A binder at this site had to cover a hydrophobic groove, satisfy the exposed backbone of a neighbouring β-strand and accommodate the charged side chains around the rim. The target was a bacterial aconitase/3-isopropylmalate dehydratase large subunit alpha/beta/alpha domain-containing protein, and the design was a 65-residue minibinder. All structures and effects on binding described here were computational predictions, not laboratory measurements.

Target sequence: MTSKASSATPLNLAQKLISDHLISGEMLPDSEIALRIDQALLQDVLGTLVMLELEAMGIDRVHTQPSVQYIDHGLVQADHLNAETYLFLKSACERFGVWYSGPGNGISHPVHMENFGVPGQSLVGCDSHTTSAGALGMLAIGAGGIEVAMAMAGEPLYITMPRIWGVRLEGRLPDWVSAKDVVLELLRRHGVSGGKNSILEFYGPGLDELSAMDRLVIANMGTEMGATTSVFPSDASTRRFMAARGAKAIGSR

Starting binder sequence: MTAAELIILAMPVILENMDDDDPELFDDNGIRVVEEFPLDDGSKLRVSNHRRPDGTHYWVVKVVN

Modelled complex:
């Protein structure tokens, strides 16, 4: 069969990440594509539904490595979940080969980045803040429980190919320039959902001022505003984060 | 304000305006300044859309005087 003509423009980072995980479909905006998923993230009671789906599928063990169940809400609010829910989740994790991050171990997304984040890998999770792993150069997408369960069972994640928008951060962004009107503007922008099936790819010299945690916050806010995900390159800030965690993870060598 | 907060301020501007391709919005250099936020030191955070000669677009976020 004839090969597709190569683009006259080199692939951007988001295109490379998608291409590296593309099982089927064309990378044309609004077309359906199927993605290979490397890692999975489950949070709180949504994990219960995913574990039940895994049981219904009849699988022995999950295919995504790692797959991690986090318990976040036991730290923050009055626990209205009964002890049996936590026991079920823990036993299901053991059965399916899922790591269990119990109550008190920290908020799932920073913990996942610290323990399992690998630039260049894909991640699916059952909440909207899964996209925070884009801070480390991962392709990180939030999905429903059924889609997460299917990915954990080794099936592709099906999405509509997003538009990719490059966001160049030029120059050095100043530290601590006070702007009291900024808080008011963010409040006015609350509830904005103008983004439609888009990835924001950040690049340029302004990245030098952003730690991995800064990038996590930016990625989370992008999803709150309607973006599919955000992607940052693996650069000096990423390497500092990886060195501080002492990680010997695949892809950090 | 941190660098991250400045970028977060720019993001709704980008997301609300990414599909607006009216050619009257771009100057002769292919630049569309969508928003400028004044900062306390007299500078401004500028959010602009840039059209390349090949018809592709990118966003620029920077502080200008």
């Amino acid at each position: 069969m004839t090969s597709k003509a190569s683009s006259a423009t080199p692939l951007n980072l988001a295109q490379k990440l998608i291409s590296d995980h593309l099982i089927s479909g064309e990378m044309l905006p609004d077309s359906e594509i199927a993605l290979r998923i490397d890692q999975a993230l489950l949070q709180d009671v949504l994990g219960t539904l995913v574990m039940l789906e895994l049981e219904a599928m009849g699988i022995d063990r999950v295919h995504t490595q790692p797959s991690v169940q986090y318990i976040d809400h036991g730290l923050v609010q009055a626990d209205h979940l009964n002890a049996e829910t936590y026991l079920f989740l823990k036993s299901a994790c053991e059965r399916f080969g899922v790591w269990y991050s119990g109550p008190g171990n920290g908020i799932s997304h920073p913990v996942h980045m610290e323990n399992f984040g690998v630039p260049g890998q894909s991640l699916v999770g059952c909440d909207s803040h899964t996209t925070s792993a884009g801070a480390l150069g991962m392709l990180a997408i939030g999905a429903g429980g059924i889609e997460v369960a299917m990915a954990m069972a080794g099936e592709p994640l099906y999405i509509t190919m997003p538009r990719i928008w490059g966001v160049r951060l030029e120059g050095r962004l100043p530290d601590w320039v006070s702007a009291k009107d900024v808080v008011l503007e963010l409040l006015r922008r609350h509830g904005v959902s103008g983004g439609k099936n888009s990835i924001l790819e950040f690049y340029g010299p302004g990245l030098d001022e952003l730690s991995a945690m800064d990038r996590l916050v930016i990625a989370n806010m992008g999803t709150e505003m309607g973006a599919t995900t955000s992607v940052f390159p693996s650069d000096a800030s990423t390497r500092r984060f990886m060195a501080a965690r002492g990680a010997k993870a695949i892809g950090s060598r | 304000m941190t660098a991250a907060e400045l970028i977060i301020l720019a993001m709704p501007v980008i997301l609300e305006n990414m599909d607006d391709d009216d050619p009257e919005l771009f100057d002769d250099n292919g630049i569309r300044v969508v928003e400028e936020f004044p900062l306390d030191d007299g500078s401004k955070l500028r959010v602009s859309n840039h059209r390349r000669p090949d018809g592709t677009h990118y966003w620029v976020v920077k502080v200008v005087n």

In the starting model, the binder's first helix laid I7, I8, M11 and L15 in a groove lined by target L200, F202, I218, M221 and M225. Binder W59 and V61 paired through their backbones with target G166, R168 and E170, while binder E16, D19 and K62 formed salt bridges. Each variant was built on and compared with the current lead, initially this design.

In the computational screen, E16M was predicted to weaken binding greatly. The binder's glutamate, on the first helix, had formed a salt bridge with target R189 and rested against V192. Methionine found no stable partner, and the backbone hydrogen bond between binder D40 and target S178 also disappeared. An uncharged side chain probably suited this basic rim poorly.

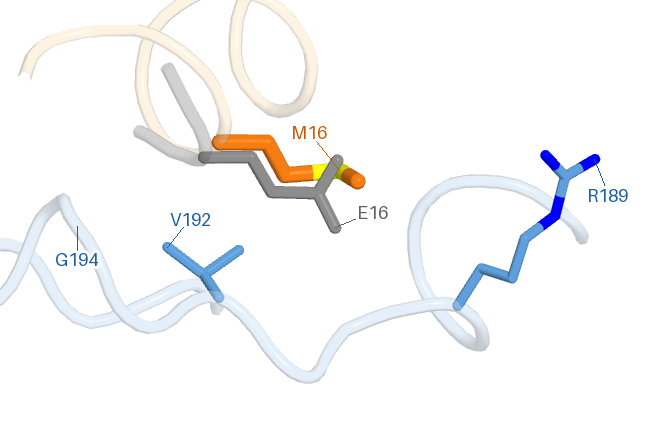
E16M near target R189, V192 and G194, with the old side chain in gray, the new one in orange and target residues in blue. Only one of the repeated predictions is pictured each time, with dashes for its possible hydrogen bonds; a bond that most other predictions lack is treated as absent in the text.

The modelled effect of L15K on binding was strongly unfavorable. Leucine had extended from the helix onto target L200 and M225, whereas the lysine variant could not be placed reliably. Burying a charge against those nonpolar residues was a plausible cause, although no dependable contacts were available to support it.

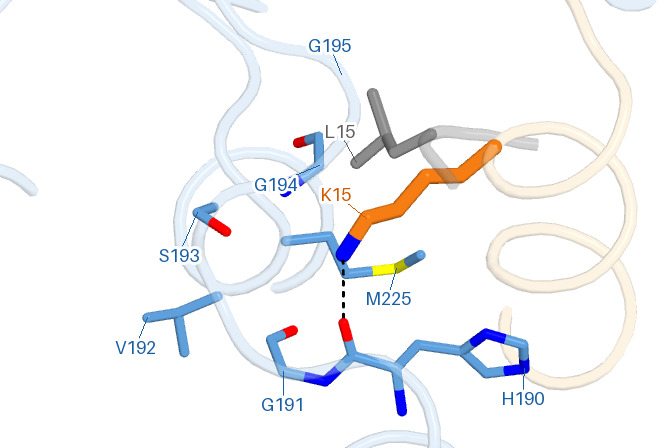
L15K beside target M225 and the segment from H190 to G195.

With L6A/E16R, predicted affinity fell far below that of the current lead. Binder position 6, in the helix, exchanged target P174 for L173. At position 16, arginine replaced the salt bridge to target R189 with a hydrogen bond to its backbone. Bringing like charges together may have hurt, but the cost could not be divided between the two changes.

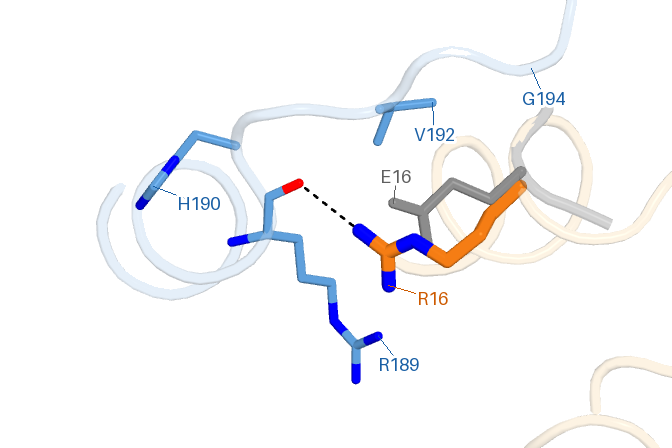
E16R with target R189, H190, V192 and G194.

For M11H, the predicted outcome was a large loss of affinity. This mid-helix methionine had lain against target F202 and I218. Histidine hydrogen-bonded to the I218 backbone and touched G222 and M225, but left F202, and binder L15 lost target L200. A rigid, polar ring appeared to be a poor substitute for a flexible, nonpolar chain in the groove.

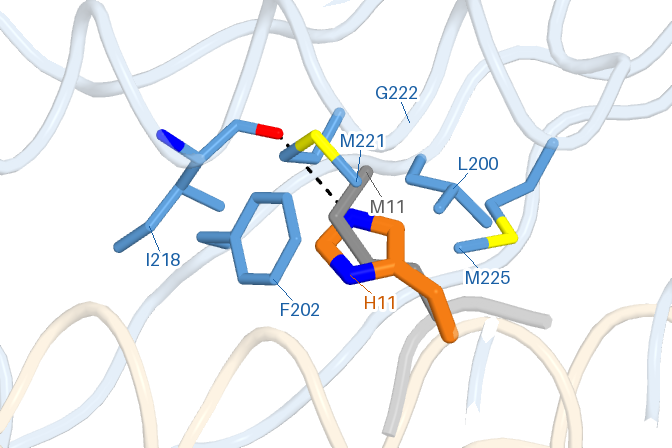
M11H among target L200, F202, I218, M221, G222 and M225.

Under D40K, computed affinity moved sharply downward. The aspartate, in a binder loop, had nestled against target S178 and shared a backbone hydrogen bond with it; lysine held no lasting contact. Since either residue can form that bond, the side chain presumably affected how the loop sat, perhaps through repulsion from nearby target K180.

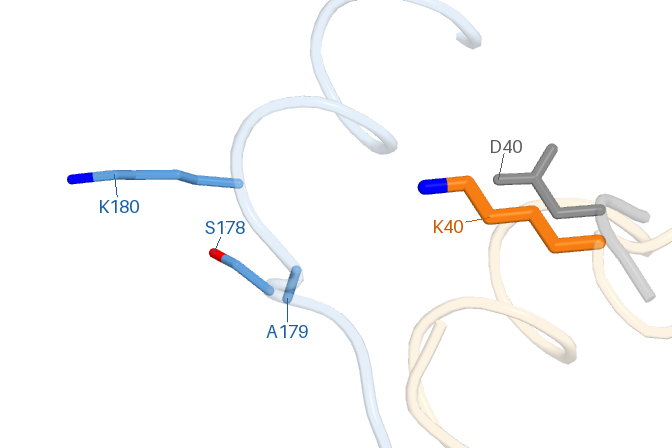
D40K next to target S178, A179 and K180.

Once E16L was introduced, binding was expected to decrease greatly relative to the current lead. Leucine touched target H190 in place of R189 and V192, and binder D40 again separated from target S178. As with methionine, hydrophobic bulk seemed unable to stand in for the carboxylate.

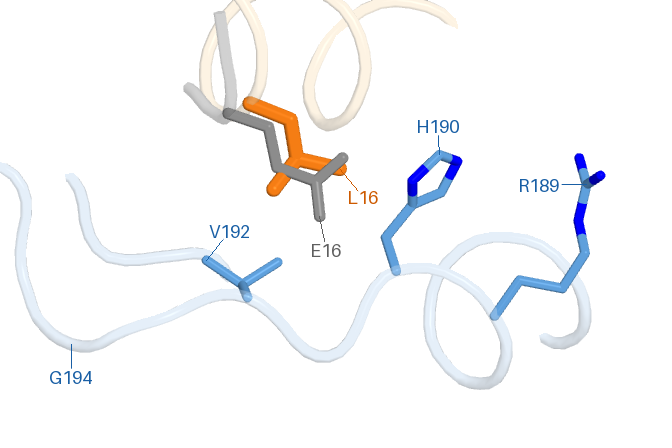
E16L with target R189, H190, V192 and G194.

The L39Y change was predicted to leave binding about the same, and it was not carried forward. On the binder's first strand, leucine had contacted target V177 and A179. Tyrosine instead lay against P174 and W176 and hydrogen-bonded to the P174 backbone. These gains may have offset the losses, which included the backbone bond from binder D40 to target S178.

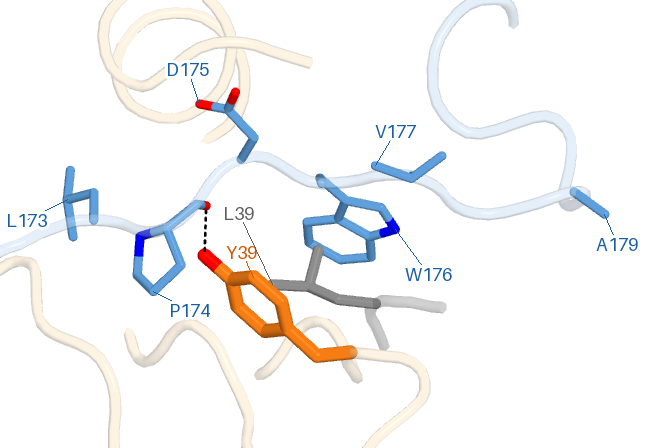
L39Y beside target L173, P174, D175, W176, V177 and A179.

In the model, I8T had essentially no effect on binding, and the current lead was retained. Threonine preserved this helix position's contacts with target I218 and M221 and added a hydrogen bond to R189. The position probably lay close enough to the rim for a small polar group to find a partner.

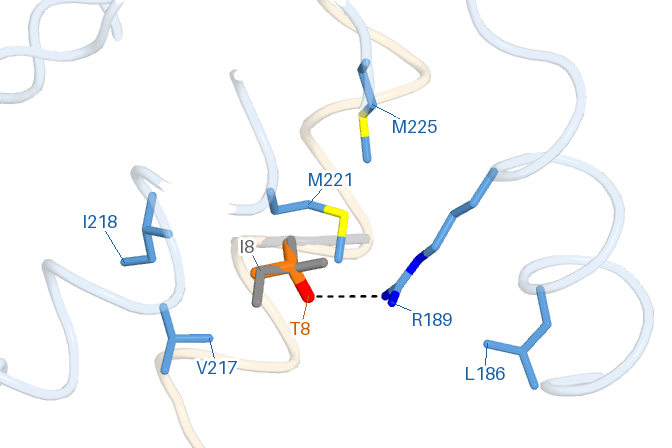
I8T with target L186, R189, I218 and M221.

With K62Y, predicted affinity was greatly diminished. Lysine, on the binder's third strand, had lain along target E170 and formed a salt bridge with it. The tyrosine variant yielded no trustworthy bound arrangement, so loss of charge pairing beside the paired strands remained only a likely explanation.

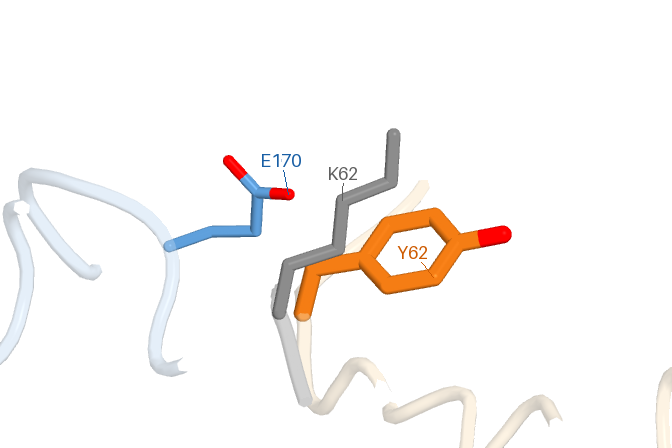
K62Y opposite target E170.

For I7V, the predicted outcome was a gain of affinity, and this variant became the current lead. Isoleucine had reached from the helix to target L169, L173, F202, L210 and I218; valine kept L169, F202 and I218. A smaller branched residue may have let the helix settle more comfortably, but the contacts alone did not explain the gain.

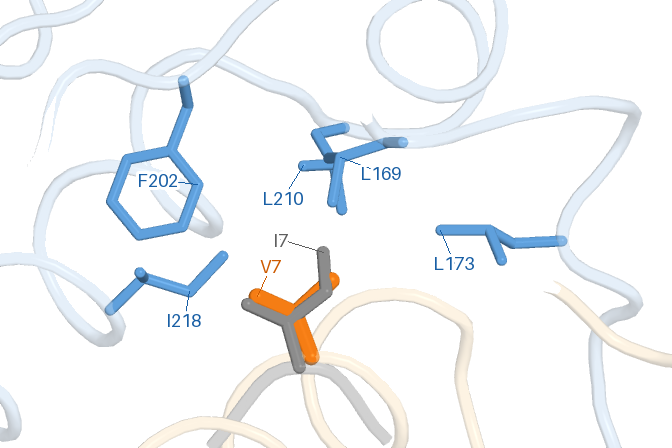
I7V among target L169, L173, F202, L210 and I218.

Under A4P, computed affinity moved below that of the current lead, which now carried I7V. Alanine, near the start of the helix, had touched target D214, and proline added L210 and I218, while binder E16 lost target V192. The wider local contact did not account for the decline; proline's constrained ring may have shifted the helix.

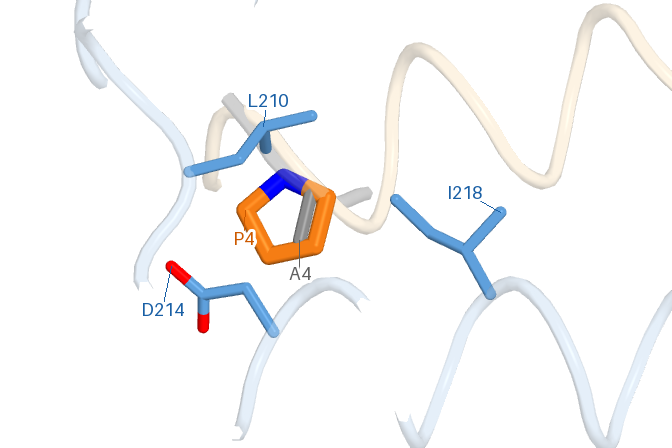
A4P near target L210, D214 and I218.

With E16N in place, binding was expected to decrease relative to the current lead. Both glutamate and asparagine touched target V192, and the salt bridge to R189 was already absent from the current lead. Binder L39 and D40 lost contacts with target V177 and S178, respectively. The preference for glutamate may therefore have reflected general attraction to the basic rim more than one fixed ion pair.

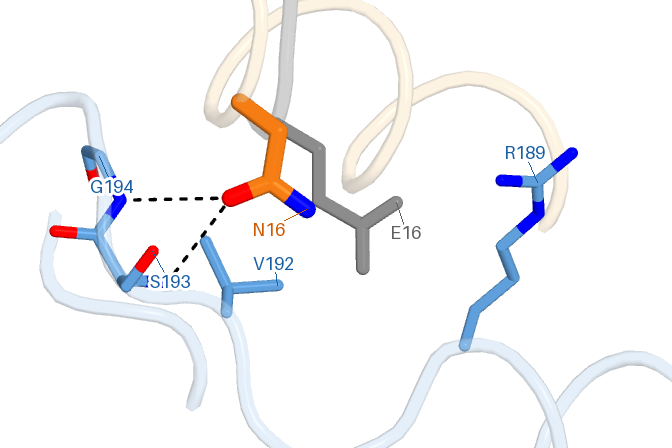
E16N with target R189, V192, S193 and G194.

The screen predicted that P12K would strengthen binding, and it joined I7V in the current lead. Proline had touched target M225. Lysine kept that contact, extended along L186 and R189 and hydrogen-bonded to the R189 backbone, while binder M11 gained target L200, M221 and G222. Removing a mid-helix proline and adding a long side chain could both have contributed.

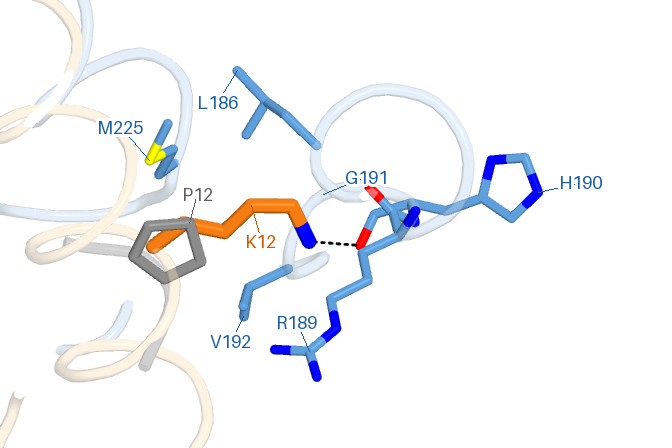
P12K beside target L186, R189, H190, V192 and M225.

The modelled effect of E5D on binding was roughly neutral, and the change was not kept. Glutamate at this helix position had no persistent target partner. Aspartate touched target L186, and the salt bridge between binder K62 and target E170, missing from the current lead, reappeared. These additions apparently brought little net benefit.

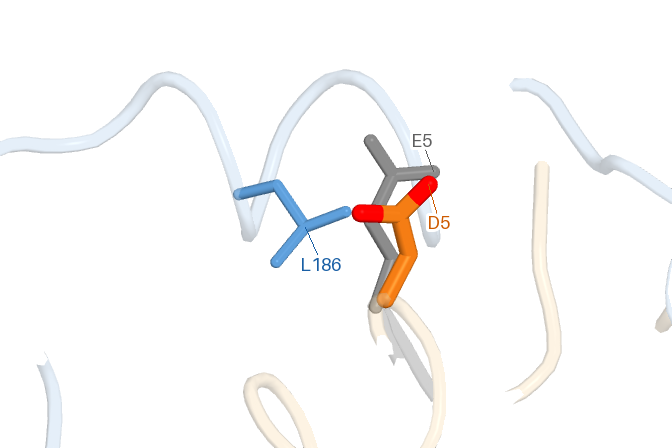
E5D next to target L186.

With A3I/D21L, predicted affinity improved over the current lead, and both changes were kept. In the helix, isoleucine preserved alanine's backbone hydrogen bonding to target D175 and added packing against L173, D175, E209 and L210. In the loop after the helix, leucine reached target W165, where aspartate had made no stable contact. Both changes plausibly buried more nonpolar surface, but neither was tested alone.

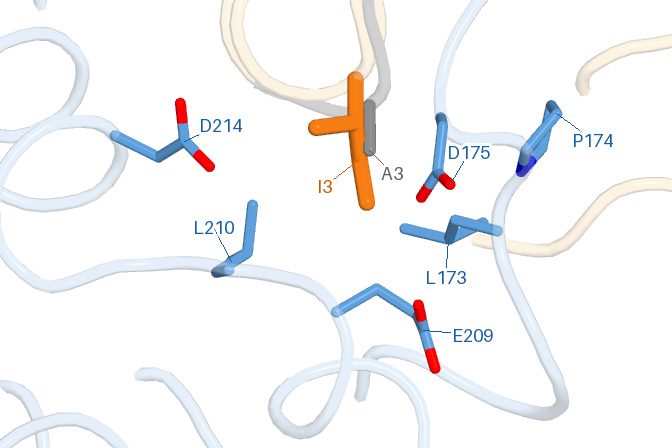
A3I among target L173, P174, D175, E209, L210 and D214.

The best design overall was A3I/I7V/P12K/D21L. It was predicted to bind far better than the starting design, and its interface was modelled with confidence.

Final binder sequence: MTIAELVILAMKVILENMDDLDPELFDDNGIRVVEEFPLDDGSKLRVSNHRRPDGTHYWVVKVVN

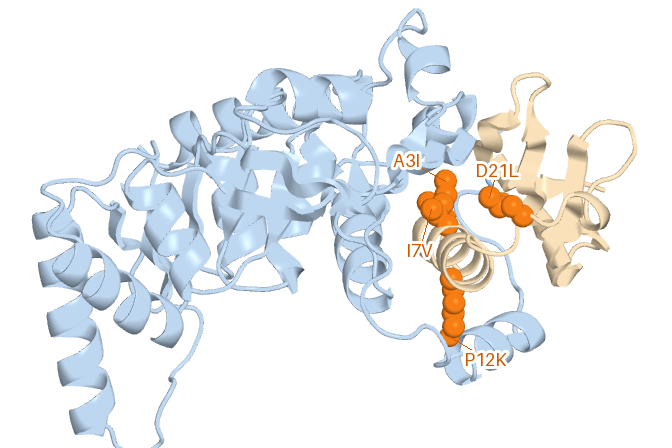
The whole final complex, with the target in pale blue, the binder in pale orange and the side chains that differ from the start as orange spheres.

The predictions favored a binder whose helix presented a nonpolar face to the target groove: compact valine at position 7, flexible methionine at 11 and leucine at 15, with either isoleucine or threonine at 8. They preferred lysine to proline at binder position 12 and, as a pair, hydrophobic residues at 3 and 21, facing target L173 and W165. Binder W59 and V61 supplied backbone pairing with the target strand, although neither was varied. Around the rim, the predictions favored keeping the binder's acidic E16 and D40 and its basic K62. They disfavored histidine at 11, lysine at 15, proline at 4 and the tested removals or reversals of those rim charges, even where the replacement made new contacts.